The starting design is an antibody Fv modelled against a bacterial glutaredoxin-like protein.

Target: MAELTLYKFDTCPFCRKVMAYIDEAWPKDKPIAYRDVRREADAYDELLRIGGMTQVPCLVIDGVPLYESDDIVAWLAAHKDE

Starting design: VH: EVQLVESGGGLVQPGGSLRLSCAASGFTLSNQEIHWVRQAPGKGLEWVAYIYLLGGDKSYADSVKGRFTISADTSKNTAYLQMNSLRAEDTAVYYCARQEKPDNPDYSFAYWGQGTLVTVSS VL: DIQMTQSPSSLSASVGDRVTITCRASQSIGNRLAWYQQKPGKAPKLLIYSTFLLQSGVPSRFSGSRSGTDFTLTISSLQPEDFATYYCQQDYVYPLTFGQGTKVEIK

Modelled complex:
Amino acid sequence: MAELTLYKFDTCPFCRKVMAYIDEAWPKDKPIAYRDVRREADAYDELLRIGGMTQVPCLVIDGVPLYESDDIVAWLAAHKDE
Amino acid sequence: EVQLVESGGGLVQPGGSLRLSCAASGFTLSNQEIHWVRQAPGKGLEWVAYIYLLGGDKSYADSVKGRFTISADTSKNTAYLQMNSLRAEDTAVYYCARQEKPDNPDYSFAYWGQGTLVTVSS
Amino acid sequence: DIQMTQSPSSLSASVGDRVTITCRASQSIGNRLAWYQQKPGKAPKLLIYSTFLLQSGVPSRFSGSRSGTDFTLTISSLQPEDFATYYCQQDYVYPLTFGQGTKVEIK
């Protein structure tokens, strides 16, 4: 089971798209850790280190960053039954 | 093309009032944080206030709290800074500024207007 | 409030010189730091954000670095258009605060 972390901030429109998909369709028993890059200084620094940029939303999958809200939603949809 | 244009500056006596405007084009104002930053003649930059309409958020620097009010009119795509009880130390060029994108977590300003001068003098 | 202290206040340099400007934060701000260039009568121009990241359209001779709460803007080979005043800014907490500026003058 992959380790999943979503880097986001609450008012980001593209982050809201991903979070809404997770809330509606992602299995509740498969954890995704949320890290708020505006409220948590260490989350901001982690995103910069892992991704080399501050773009959000960013889904980190076993340490590998995936960007773009549509691509993130597509990945989640493809892996929700694993 | 993203543009910000300030207006409404001028000469005013201490205790007086002015309203500055920040007219936005090339983007929808309500989707962005709009900041005011000022610079006294020959001095550095001082952040003044911001507004984010969708979140309902406003914040002010301590030096202007209770005297300045930030607002916006979405129908005119314009932000405003109402400045009351003006003091000599409020004399500055006032800039409005914006982040590059709404999905940018940074409060760094990629877009600036050209500024409007406010002079508070007896 | 977080104080940002720049050094030096001014410097003189020749075209082609390597120029280094330092900014110290009064407390930890992580990588939440930006650099601006300002020419007389003009609005500031964003050069660097997130300590290291070059704003679009900014020449690669500009770079940023960090050691703890000390931040550095480097211009690797100064050009005639780089004579300006430079400001750092922390964007970690409100109020957002700027350094007092560093004026880079022709020698």

Numbering runs sequentially along each chain. Binder residues are marked VH or VL, and unmarked residues are the target's.

CDR-H3 lies across the middle of the site, with VH P105 against F9, V37 and T54, and VH D106 hydrogen-bonded to Y44 and T54. VH E33 forms a salt bridge with R38, VH Y52 rests on T11, and the VL loops cover the helix bearing A41, Y44, D45 and L48. All structures and outcomes here come from computational prediction, and none has been measured.

## Candidate 1

In VH Y107→R + VL N31→Y + VL Y92→F, the original residues respectively lean on R38, hydrogen-bond to D45 while touching L48, and rest on A41. Basically, the combination pushes predicted binding upward, and it becomes the best design so far.

VL Y31 lies against D45 and L48, VL F92 stays on A41, and VH R107 contacts R38 despite their like charges. Broader aromatic coverage of the helix may outweigh the lost hydrogen bonds, but no single mutation can be credited.

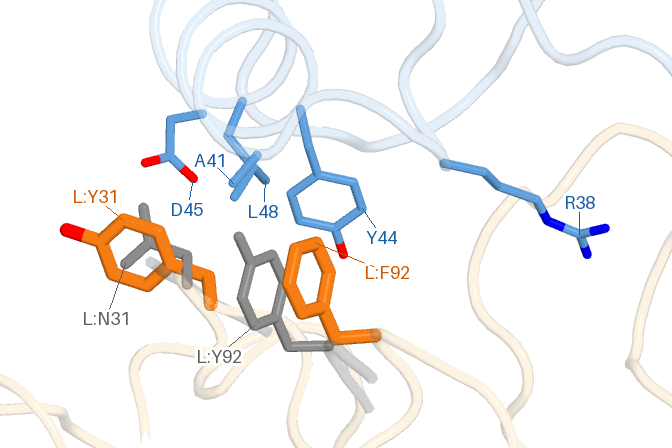
VL N31→Y + VL Y92→F near A41, D45 and L48, with old side chains gray, new ones orange and target residues blue. In every panel, a dashed line is a polar contact in that particular model; the discussion ignores those that don't recur across predictions.

## Candidate 2

VH R107→K changes the positive side chain lying against R38. Carrying it, the binder forms a weaker predicted interaction than the best design so far.

Lysine still touches R38 and still brings a like charge. Arginine's flat guanidinium group can stack against another arginine, so lysine may keep the repulsion while packing less well.

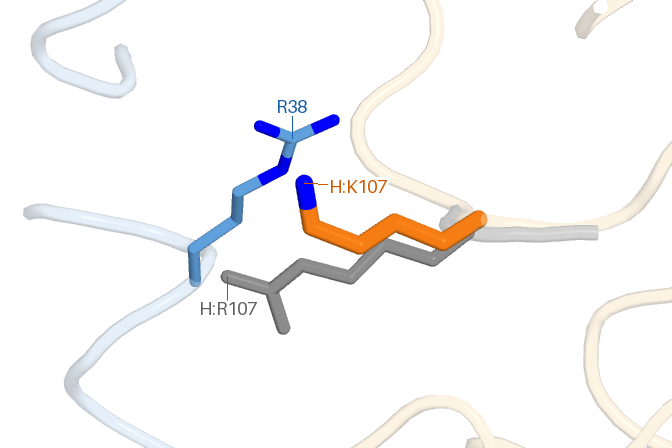
VH R107→K beside R38.

## Candidate 3

VH D103→M + VL F92→Y replaces an aspartate that touches F14 and pairs its backbone with that of V56, and restores tyrosine over A41. Incorporating both is expected to leave affinity about the same, and neither is kept.

Those contacts persist, and methionine also reaches Q55. The backbone bond does not require aspartate, which may explain the tolerance.

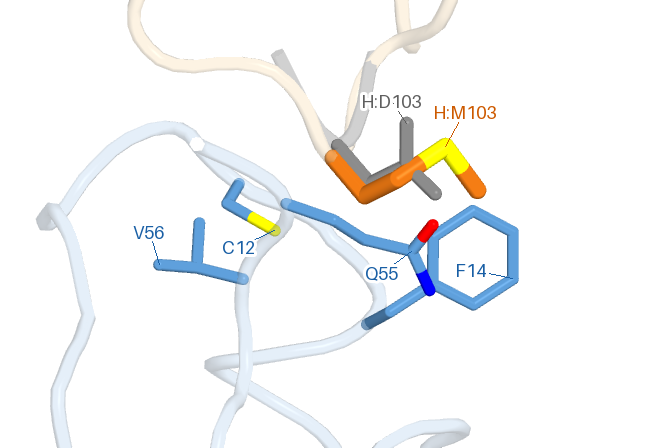
VH D103→M among C12, F14, Q55 and V56.

## Candidate 4

VH E33→I + VH P102→K + VL S50→Y alters the salt bridge partner of R38, a proline against P13 and F14, and a serine hydrogen-bonded to Y44. Together they push predicted binding sharply downward.

The complex is too uncertain for its contacts to be read. Losing the salt bridge, loosening CDR-H3 and crowding Y44 are all plausible causes.

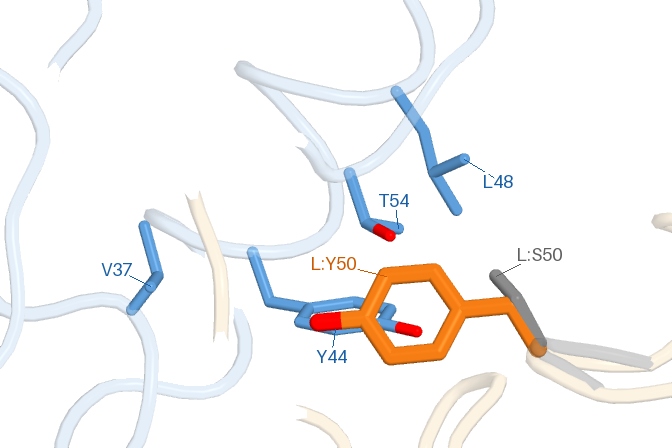
VL S50→Y laid onto the earlier design's pose, near V37, Y44, L48 and T54.

## Candidate 5

VH D106→A removes a carboxylate that hydrogen-bonds to Y44 and T54. With alanine, the modelled interaction roughly matches that of the best design so far, which stays unchanged.

Alanine only grazes R38 and Y44, while VL S50 settles against Y44 and L48, and VL L53 against L48. The aspartate's hydrogen bonds appear dispensable, perhaps because this VL packing compensates.

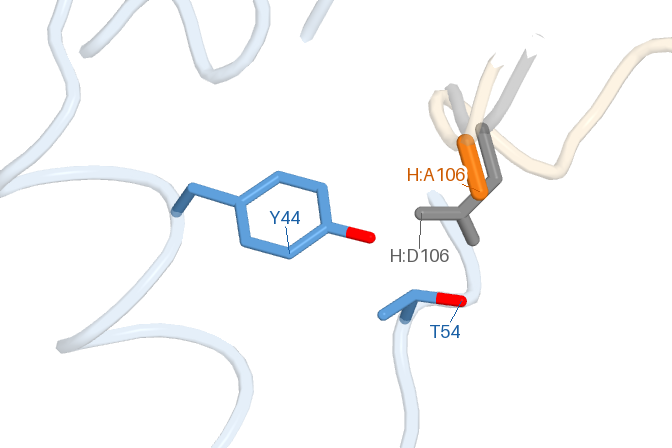
VH D106→A beside Y44 and T54.

## Candidate 6

VH D103→Q + VL G30→Y + VL L53→F enlarges the aspartate at F14 and V56, a glycine with no lasting contact, and a leucine that only brushes the surface around L48. Incorporating the set is predicted to reduce affinity.

VH Q103 adds Q55, VL Y30 reaches A41 and VL F53 meets L48. However, VL F52 leaves L48 and VH D106 loses its packing against T54, so the added bulk may displace useful contacts.

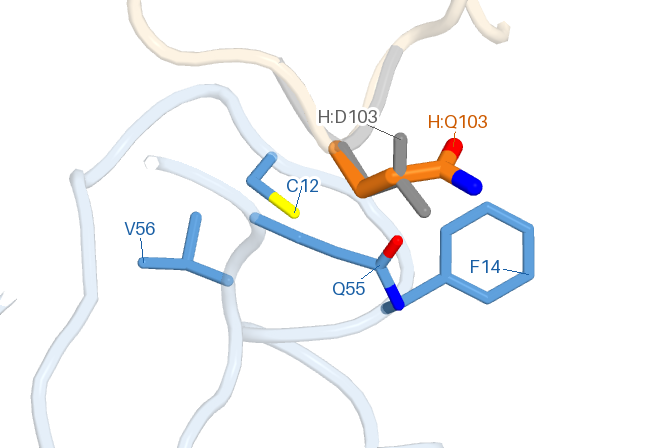
VH D103→Q with C12, F14, Q55 and V56.

## Candidate 7

VH P105→D replaces a proline nestled among F9, V37, Y44 and T54, whose backbone hydrogen-bonds to R38. The mutation moves computed binding downward.

Aspartate gains a salt bridge to R38 and a backbone bond to T54, but the hydrogen bonds from VH Y52 to T11 and VH D106 to Y44 disappear. Burying a charge among largely nonpolar neighbours probably costs more than the new bonds return.

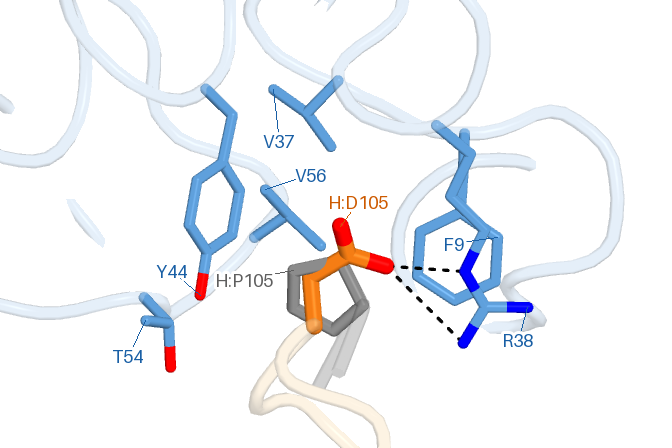
VH P105→D among F9, V37, R38, Y44 and T54.

## Candidate 8

VH R107→D reverses the charge of the residue resting on R38. Carrying it, the binder is predicted to hold the target more weakly than the best design so far.

A salt bridge forms, but the packing against R38 goes. Taken with the lysine result, this suggests that a broad, flat contact matters more here than complementary charge.

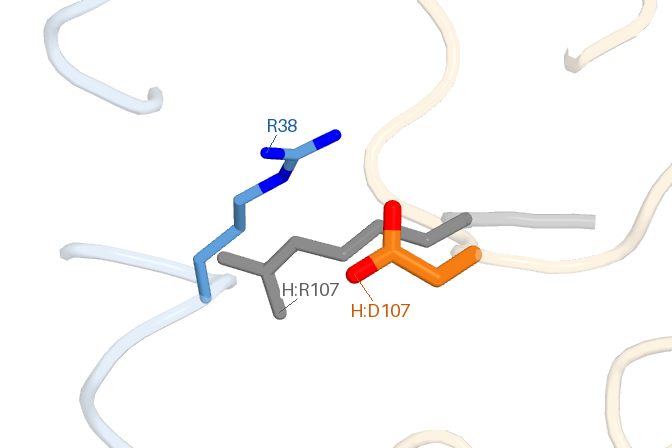
VH R107→D next to R38.

## Candidate 9

VH D103→E + VL R32→H + VL F92→Y changes the aspartate at F14 and V56, an arginine that lies on Y44 and bonds to the V37 backbone, and the ring over A41. Incorporating them lowers predicted affinity.

VH E103 adds Q55 and VL Y92 keeps A41, while VL H32 holds Y44 without the V37 bond. Since VL Y92 is tolerated in candidate 3, suspicion falls on the histidine or the glutamate, though neither is tested alone.

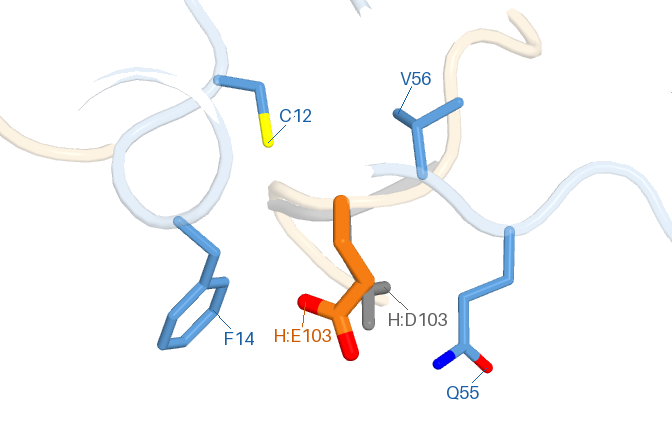
VH D103→E near C12, F14, Q55 and V56.

## Candidate 10

VH P105→Q + VL R32→Y changes two residues that both contact V37 and Y44, the proline also meeting F9 and T54. Basically, the pair sends predicted binding steeply downward.

No reliable arrangement of the complex emerges. Glutamine may be too long for the proline's niche, and a rigid ring nearby could add to the crowding.

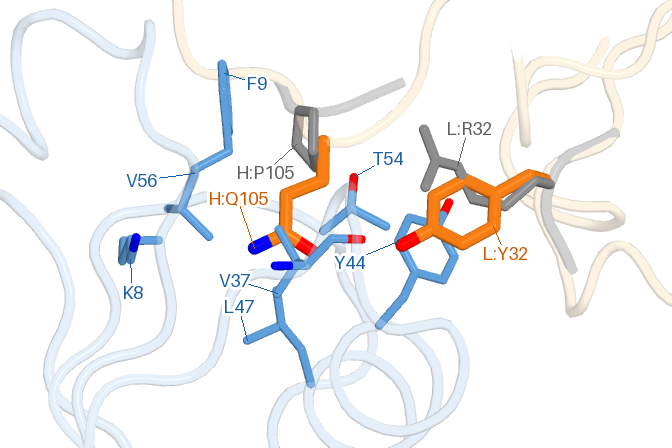
VH P105→Q + VL R32→Y laid onto the earlier design's pose, near F9, V37, Y44 and T54.

## Candidate 11

VH D106→R puts a long, positive side chain where aspartate bonds to Y44 and T54. With it, the modelled interaction is far weaker than that of the best design so far.

The binder can no longer be placed with confidence. Because alanine is tolerated, excess size or positive charge near R38 is a likelier cause than the lost hydrogen bonds.

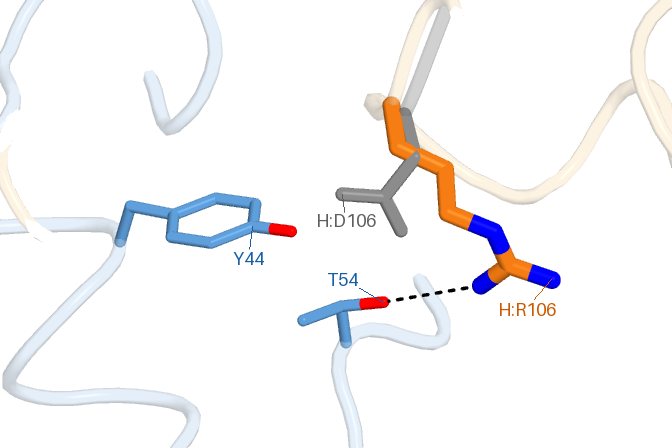
VH D106→R beside Y44 and T54.

## Candidate 12

VH D106→I swaps the same partner of Y44 and T54 for a branched hydrophobic residue. Incorporating it is expected to reduce affinity greatly.

Again there are no dependable contacts to inspect. Isoleucine is uncharged, so limited room is the simplest inference that fits alanine, arginine and isoleucine together.

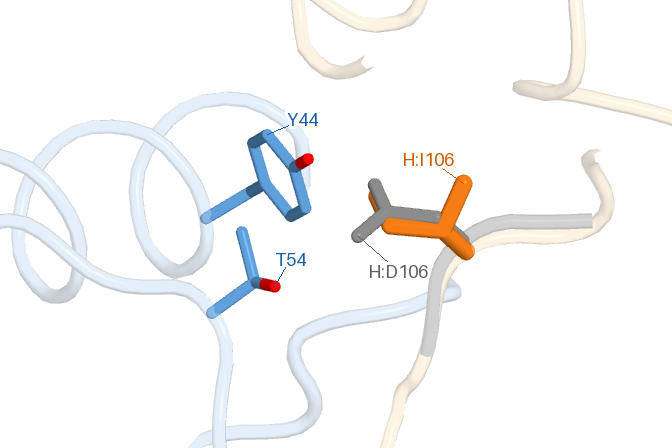
VH D106→I next to Y44 and T54.

## Candidate 13

VH Y52→K + VH D103→W + VH P105→Y replaces a tyrosine bonded to the T11 backbone, the aspartate at F14 and V56, and the proline against F9 and V37. The trio drives predicted binding far downward.

How this variant sits is unresolved. Two large rings may keep CDR-H3 from seating, although losing the tyrosine at T11 could also contribute.

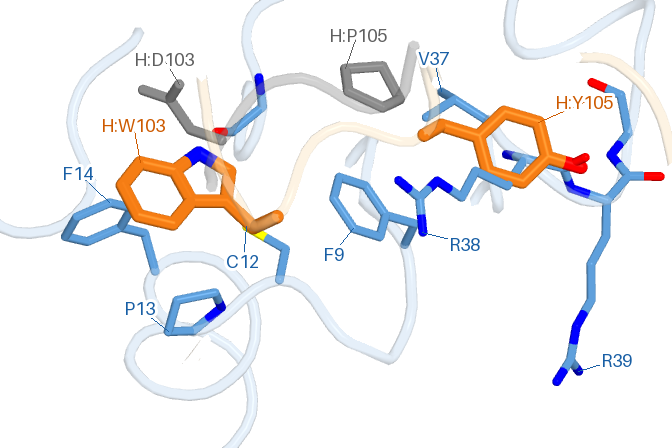
VH D103→W + VH P105→Y laid onto the earlier design's pose, near F9, F14, V37, R38 and V56.

## Candidate 14

VH P105→D + VH R107→D replaces the proline whose backbone bonds to R38 and the arginine lying against that same residue. Carrying both, the binder forms a much weaker predicted interaction than the best design so far.

The prediction yields no trustworthy geometry. Each aspartate is unfavorable alone, and together they crowd negative charge around VH D106, which may distort the loop.

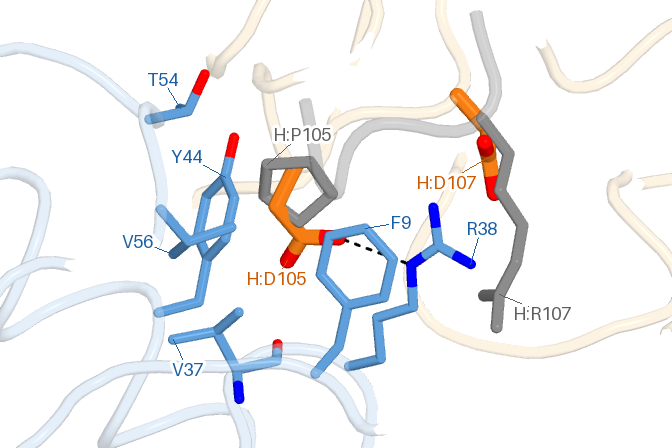
VH P105→D + VH R107→D with F9, V37, R38, Y44 and T54.

## Candidate 15

VH P105→A trims the proline among F9, V37, Y44 and T54 to a methyl side chain. Incorporating it boosts predicted affinity, making this the best design so far.

Alanine gives up F9 but keeps the other contacts, including the backbone bond to R38, and gains a bond to the T54 backbone. Nearby, VH N104 bonds to R38 and VH D106 lets go of Y44. Unlike proline, alanine has a backbone NH to donate. Aspartate makes the T54 bond too, so alanine's advantage is probably doing so without burying a charge.

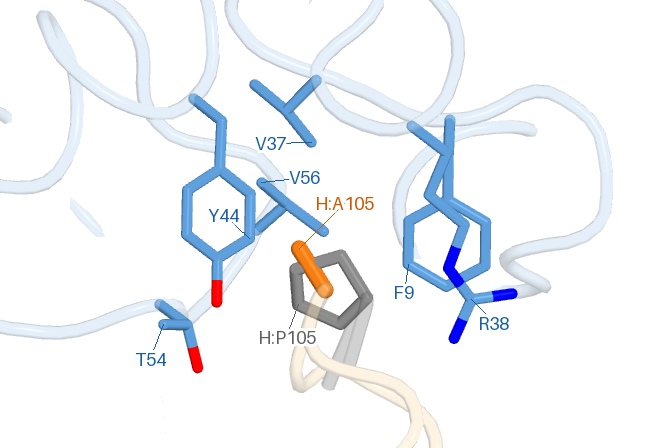
VH P105→A among F9, V37, R38, Y44 and T54.

## Candidate 16

VL S50→N enlarges a serine that now hydrogen-bonds to Y44 and touches L48. The change pushes modelled binding sharply downward.

Asparagine bonds to both Y44 and T54, but VH A105 and VL R32 lose their contacts with V37, and VL Y31 no longer packs against D45. The larger side chain seems to wedge its neighbours away, which would also fit the tyrosine in candidate 4.

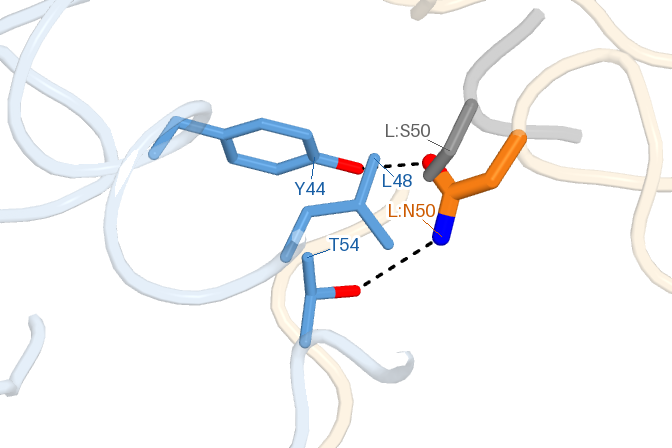
VL S50→N near Y44, L48 and T54.

## Candidate 17

VH D103→N + VL R32→Q neutralizes the aspartate at F14, Q55 and V56, and the arginine that contacts V37 and Y44 close to R38. Carrying both, the binder forms a stronger predicted interaction than the best design so far, and both are kept.

VH N103 loses Q55 but retains F14 and the backbone pairing, and adds a side-chain hydrogen bond to the V56 backbone. VL Q32 stays on Y44, shedding both the V37 bond and the like charge near R38. The gain could come from asparagine's ability to donate a hydrogen bond, from reduced repulsion, or from both.

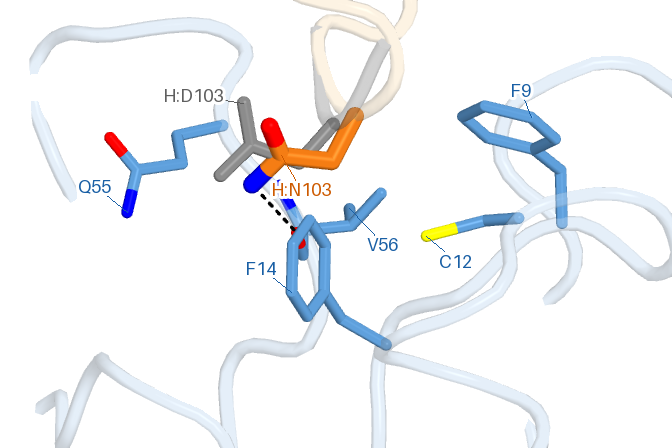
VH D103→N with F9, C12, F14, Q55 and V56.

## The resulting design

The best design overall is candidate 17: VH: EVQLVESGGGLVQPGGSLRLSCAASGFTLSNQEIHWVRQAPGKGLEWVAYIYLLGGDKSYADSVKGRFTISADTSKNTAYLQMNSLRAEDTAVYYCARQEKPNNADRSFAYWGQGTLVTVSS VL: DIQMTQSPSSLSASVGDRVTITCRASQSIGYQLAWYQQKPGKAPKLLIYSTFLLQSGVPSRFSGSRSGTDFTLTISSLQPEDFATYYCQQDFVYPLTFGQGTKVEIK

It carries VH D103→N + VH P105→A + VH Y107→R + VL N31→Y + VL R32→Q + VL Y92→F. Its predicted binding is far better than that of the starting design, though confidence in the modelled interface is moderate.

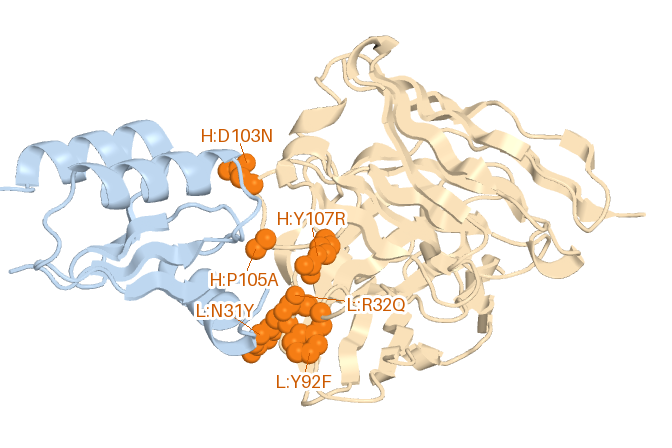
The whole final complex, with the target pale blue, the binder pale orange and side chains that differ from the start as orange spheres.

The predictions favor a CDR-H3 whose backbone lies close enough to bond with R38, T54 and V56. That points to a small, uncharged residue with a free NH at VH 105, and a compact one such as aspartate or alanine at VH 106. Arginine does better than lysine or aspartate at VH 107, and neutral amides at VH 103 and VL 32 are favored as a pair.

Around this core, the favored design keeps VH E33 paired with R38 and VH Y52 on T11, although neither is varied alone. It covers the helix from A41 to L48 with aromatics at VL 31 and VL 92 and a small serine at VL 50.

The predictions argue against bulk at VH 105, VH 106 or VL 50, and against aspartate at VH 105 or VH 107, even where it pairs with R38. On this surface, a new contact seems worthwhile only if the neighbouring loops stay seated.